User: The target is a Cro/Cl family transcriptional regulator from Chloroflexota.

Target sequence: MMAYWRVREIAEPERWSARKLAQASGLAYNTVWLIWTGKAKRADLETLEAIARVLKVTPGELIGSGEGATTVQEA

Starting nanobody: QVQLVESGGGSVQAGGSLRLSCAASGSISSIRVMGWFRQAPGKEREGVAALRVLSRATYYANSVKGRFTVSLDNAKNTVYLQMNSLKPEDTALYYCAASEEIPNFRISDEEYDYWGQGTQVTVSA

Structure prediction before any mutation:
């Protein structure tokens, strides 16, 4: 199984852009852009927390596994 | 101001199904999430299900997951709660609620701004 980023998947339908998300989370644009495009190979836990807080999800929801769709269990 | 009107409540035997409706009217363009809550006699009000209006992402309490489905008809500004495989412990007054802000990843009634008057659901053994 391979991990992948779900940030764009979660954020874009809620009318976020990578730039707006970076501004709201207090993160550098390039940091968020690499996550948004799925190219980031690592991120600090603080980065995940900042994005998750803005998107109102848990940090774990920002990452998916190679089985495809993951059902959110913690409503 | 947003008004929410629930309908569809009633009595059903265990194992049955009901579909609740919640029609929203007024200044609804700012609503970001709609949800269902319930309160059984002698218990605190608890969250049942919620739906984010734009993405259609859904959230469920563990006690109803797999049995209840929340959905939205944007053309009618109406949210539905399809309740299948009903149990006596589902007996409660069911409320529709809405918020202008997405709650922090849980179904907490303190984060919802608008409330309907409720519709009764009774499930007999």
């Amino acid at each position: 199984m391979m991990a992948y980023w779900r940030v764009r998947e979660i954020a874009e339908p809620e009318r976020w852009s990578a730039r707006k998300l970076a501004q709201a989370s207090g993160l550098a644009y390039n940091t968020v852009w690499l996550i948004w495009t799925g190219k980031a190979k690592r991120a600090d836990l603080e980065t995940l927390e900042a994005i998750a807080r803005v998107l109102k999800v848990t940090p774990g929801e920002l990452i998916g596994s190679g089985e495809g769709a993951t059902t959110v269990q913690e409503a | 101001q947003v008004q929410l009107v629930e309908s569809g409540g009633g009595s059903v035997q265990a194992g049955g199904s009901l579909r609740l409706s919640c029609a929203a009217s007024g200044s609804i363009s700012s609503i970001r999430v709609m949800g269902w809550f319930r309160q059984a006699p002698g218990k605190e009000r608890e969250g049942v299900a919620a739906l984010r209006v734009l993405s259609r992402a859904t959230y469920y309490a563990n006690s109803v997951k797999g049995r209840f489905t929340v959905s939205l008809d944007n053309a009618k500004n109406t949210v539905y709660l399809q309740m299948n495989s009903l149990k006596p412990e589902d007996t409660a007054l069911y409320y529709c609620a809405a918020s202008e802000e997405i709650p922090n990843f849980r179904i907490s009634d303190e984060e919802y701004d608008y409330w309907g008057q409720g519709t009764q659901v009774t499930v007999s053994a």

Advisor: All structures and outcomes here are computed predictions, untested by experiment.

User: Is a nanobody mutant with R to N at position 52, Y to F at 59 and F to Y at 105 likely to gain or lose affinity?

Advisor: Likely to lose it. In the parent, R52 hydrogen-bonds to the backbone of target L55 and K56, Y59 rests against target V72 and A75, and F105 covers target K56, V57 and T58. The mutant cannot be placed reliably, so its contacts are unknown.

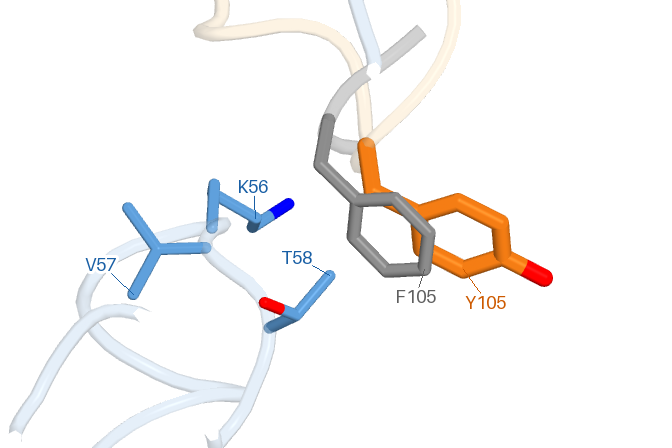
F to Y at 105 on the parent's pose, old side chain gray and new orange, with target K56, V57 and T58 blue. These views use one predicted model apiece and draw its polar contacts as dashes; the description keeps to bonds found in a majority of the models.

User: Would R to N at position 52, L to A at 54 and Y to S at 59 change binding?

Advisor: Yes, it is predicted to weaken. Binder L54 lies against target E14 and R15. All three side chains shrink and may fall short of their partners, though the new arrangement is uncertain.

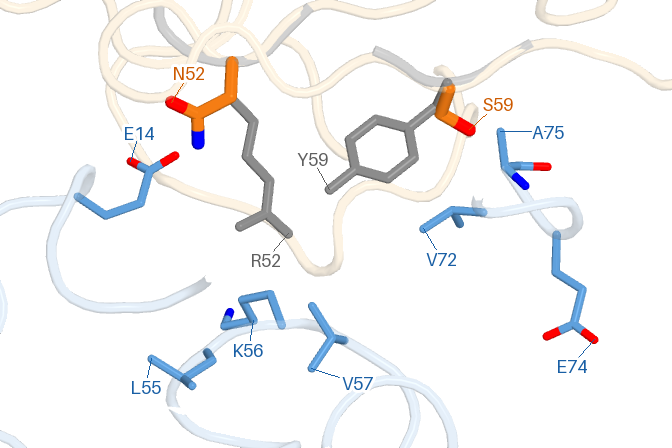
R to N at 52 and Y to S at 59 on the parent's pose, with target L55, K56 and V72.

User: Does A to L at position 57 strengthen or weaken the complex?

Advisor: It greatly strengthens the modelled complex. In the binder's CDR2 loop, alanine has no lasting contact, whereas leucine reaches I10 on a target helix, probably burying hydrophobic surface. This mutant becomes the parent.

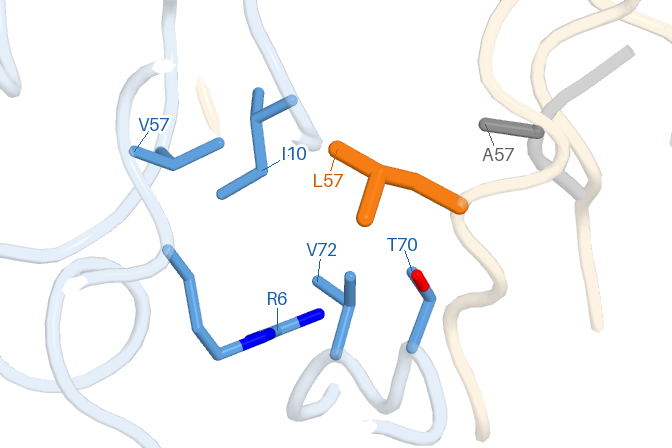
A to L at 57, with target R6, I10 and V57.

User: How does affinity fare with R to L at position 52, Y to V at 59 and F to L at 105?

Advisor: It likely falls sharply, and no dependable pose emerges. Binder R52 now forms a salt bridge with target E14, which leucine cannot make. Y59 also gives up the ring that meets target V72, so the blame may be shared.

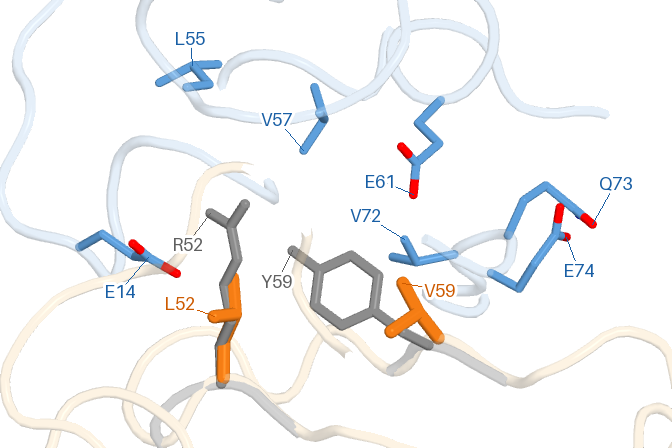
Y to V at 59 and R to L at 52 on the parent's pose, with target E14, L55 and V72.

User: Would F to Q at position 105 make any difference?

Advisor: Essentially none is predicted, and the parent stays. In this background neither residue touches the target consistently, which may explain the tolerance.

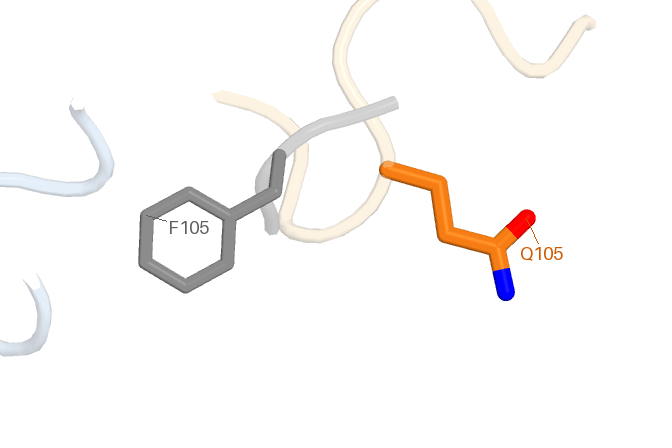
F to Q at 105, with the parent laid onto the mutant's pose.

User: Does L to Q at position 57 tighten or loosen binding?

Advisor: It loosens predicted binding greatly, leaving the pose unresolved. Glutamine is about leucine's size but polar, suggesting that target I10 needs a hydrophobic partner and that bulk alone is insufficient.

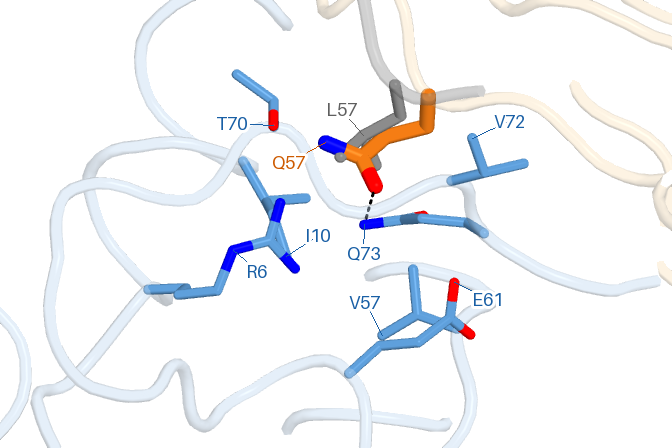
L to Q at 57, with target R6, I10 and V57.

User: Assess I to L at position 102, F to Y at 105 and R to Y at 106.

Advisor: Likely to gain affinity, and all three CDR3 replacements carry forward. R106 only grazes target A75, whereas Y106 hydrogen-bonds to the backbone of target K56. L102 still leans on that lysine but loses isoleucine's backbone hydrogen bond, and Y105 has no steady partner. Binder Y59 also gains packing and a hydrogen bond with target E61.

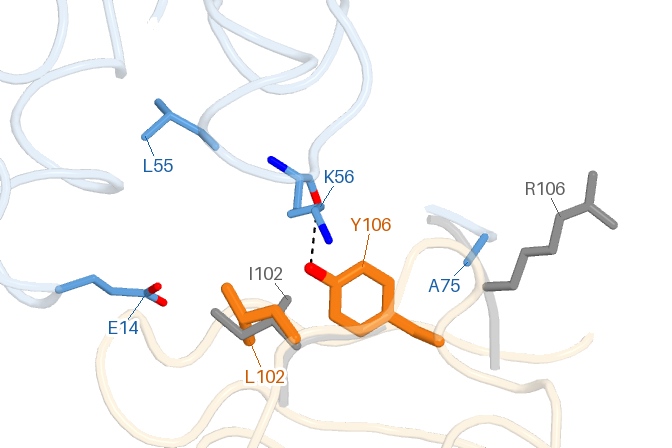
R to Y at 106 and I to L at 102, with target K56 and A75.

User: Would going back, L to I at position 102, alter binding?

Advisor: Yes, weaker binding is expected, so leucine stays. Isoleucine regains its backbone hydrogen bond to target K56, but binder Y106 loses its own bond there and Y59 no longer packs against target E61. Branching nearer the backbone may shift the loop, costing contacts elsewhere.

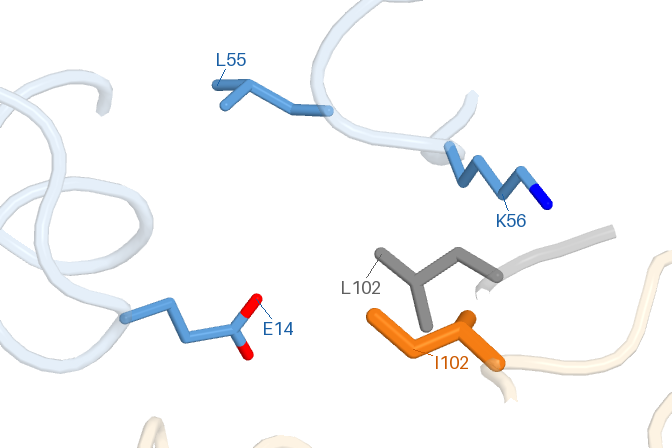
L to I at 102, with target E14, L55 and K56.

User: Do S to Y at position 55, Y to S at 59 and L to V at 102 strengthen or weaken the complex?

Advisor: They weaken it severely in the prediction, with no trustworthy placement. Tyrosine may crowd the spot where S55 hydrogen-bonds to target E14, while the shorter residues at 59 and 102 may miss target E61 and K56.

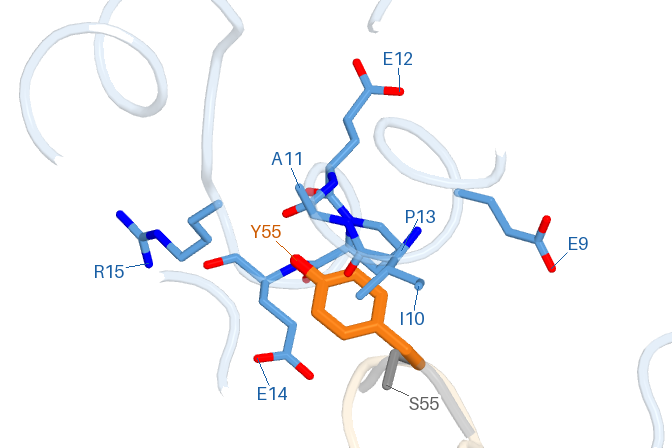
S to Y at 55 on the parent's pose, with target I10, P13 and E14.

User: Is affinity likely to rise or fall with S to N at position 55, T to A at 58 and N to D at 104?

Advisor: Likely to rise, making this the parent. N55 keeps serine's contacts with target E14, adds a hydrogen bond to the backbone of I10 and nestles against P13. The negative D104 turns a glancing contact with target K56 into a salt bridge, while A58 merely brushes target T71. Both new polar interactions plausibly help, but their effects cannot be separated.

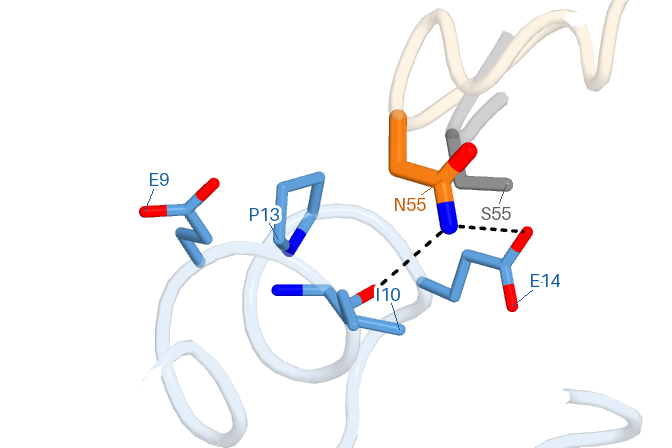
S to N at 55, with target I10, P13 and E14.

User: Would a mutant with R to L at position 52, Y to H at 59 and P to K at 103 bind differently?

Advisor: Yes, far more weakly by prediction, and in no clear orientation. Leucine cannot keep the salt bridge to target E14, histidine may not reach target E61, and the added lysine could repel target K56.

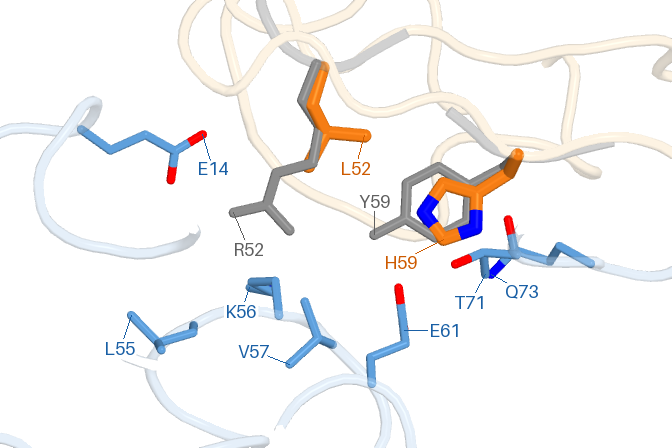
Y to H at 59 and R to L at 52 on the parent's pose, with target E14, K56 and E61.

User: Do L to W at position 54, Y to T at 105 and Y to N at 106 help or hurt?

Advisor: They hurt computed binding badly, and the geometry is uncertain. Tryptophan may be too large where L54 meets target E14. Asparagine probably cannot span target K56 and Q73 as Y106 does, while Y105 has little contact to lose.

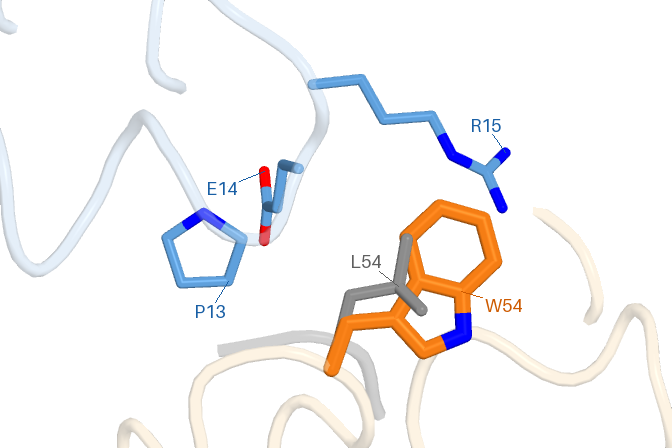
L to W at 54, with target P13, E14 and R15.

User: Assess N to R at position 55.

Advisor: Likely to lose much affinity. Arginine might seem suited to the acidic target E14, yet no convincing complex emerges. Its length probably prevents the close fit that asparagine makes with target I10, P13 and E14.

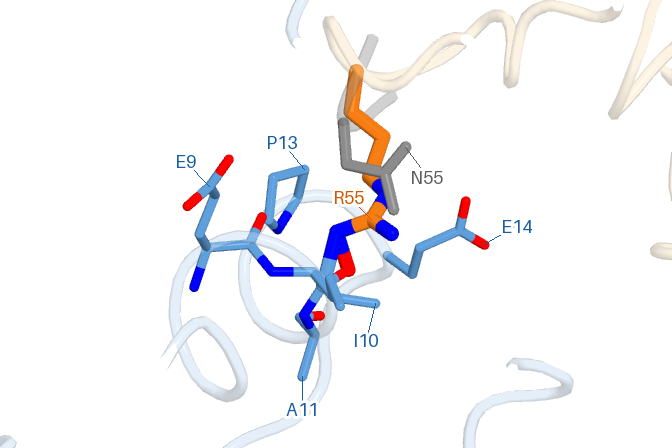
N to R at 55, with target I10, P13 and E14.

User: Would L to F at position 54, Y to M at 59 and L to R at 102 affect binding?

Advisor: Yes, much weaker binding is predicted, without a settled pose. Methionine lacks tyrosine's hydroxyl for target E61, arginine brings like charge toward target K56, and phenylalanine may crowd target E14. Any of these could contribute.

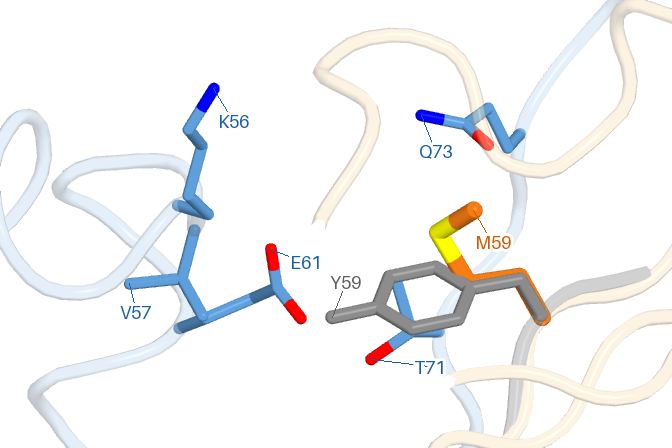
Y to M at 59 on the parent's pose, with target E61, T71 and Q73.

User: Do N to S at position 55, L to F at 102 and Y to D at 106 strengthen or weaken the complex?

Advisor: They greatly weaken the modelled complex, leaving its contacts undefined. Serine presumably gives up asparagine's hold on target I10 and P13, aspartate removes the ring beside target Q73, and phenylalanine may fit poorly against target K56.

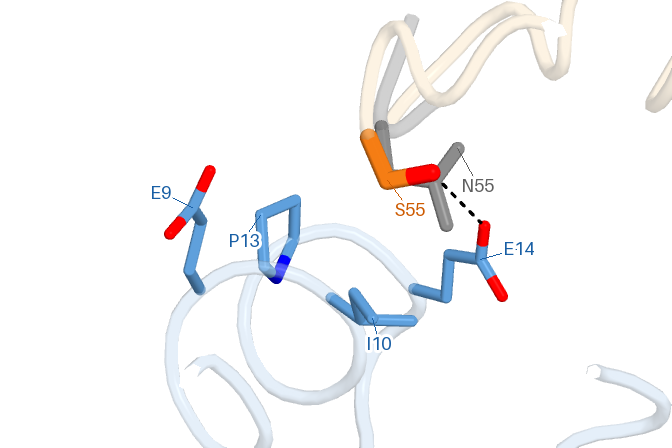
N to S at 55, with target I10, P13 and E14.

User: What happens to affinity with R to E at position 32, L to A at 54 and Y to G at 105?

Advisor: It likely drops steeply. Binder R32, in CDR1, forms a salt bridge with target E14, which glutamate should repel. Alanine offers E14 less surface and glycine may loosen CDR3, but no reliable structure confirms this.

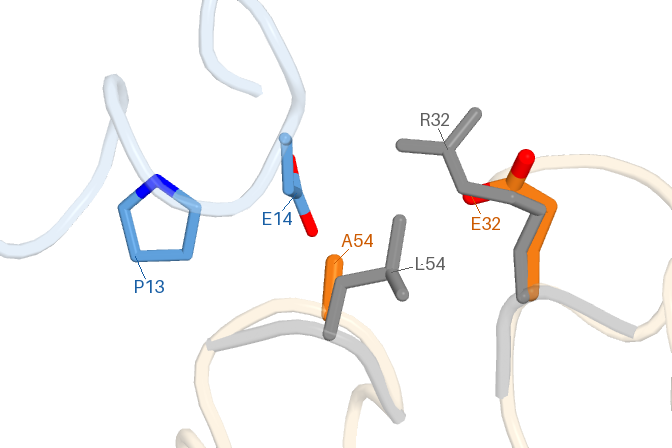
L to A at 54 and R to E at 32, with target P13 and E14.

User: Would N to S at position 55, L to A at 57 and Y to R at 106 change binding?

Advisor: Yes, it is expected to be far weaker, with the placement in doubt. All three restore starting residues, probably sacrificing both contacts with target I10 and tyrosine's bond to the backbone of target K56.

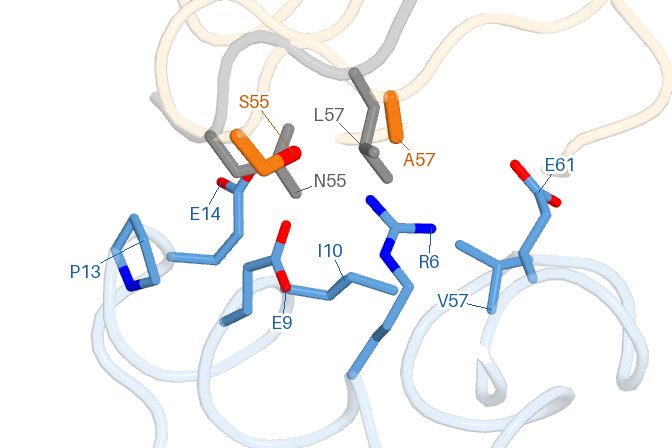
N to S at 55 and L to A at 57, with target I10, P13 and E14.

User: Which design comes out best, and what does this target want?

Advisor: The best, predicted to bind far better than the start, is: QVQLVESGGGSVQAGGSLRLSCAASGSISSIRVMGWFRQAPGKEREGVAALRVLNRLAYYANSVKGRFTVSLDNAKNTVYLQMNSLKPEDTALYYCAASEELPDYYISDEEYDYWGQGTQVTVSA

It carries N55, L57, A58, L102, D104, Y105 and Y106, and its interface is modelled with moderate confidence.

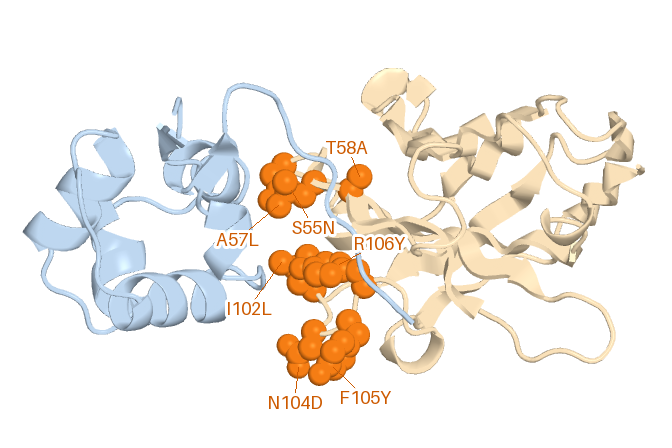
The final complex, target pale blue and binder pale orange, with side chains that differ from the start as orange spheres.

Single replacements give the clearest lessons. The predictions favor a hydrophobic leucine at binder position 57 against target I10, leucine over isoleucine at 102 against target K56, and compact, polar asparagine over arginine at 55. Position 105 seems less demanding.

Combined replacements and contacts suggest the rest. Target E14 favors positive R32 and R52, with medium-sized L54 alongside. Target K56 pairs with acidic D104, and tyrosines at 59 and 106 hydrogen-bond to target E61 and the K56 backbone while both lie against Q73.

The predictions argue against a small or polar residue at 57, bulk at 55, like charges facing target E14 or K56, and giving up those arginines or tyrosines.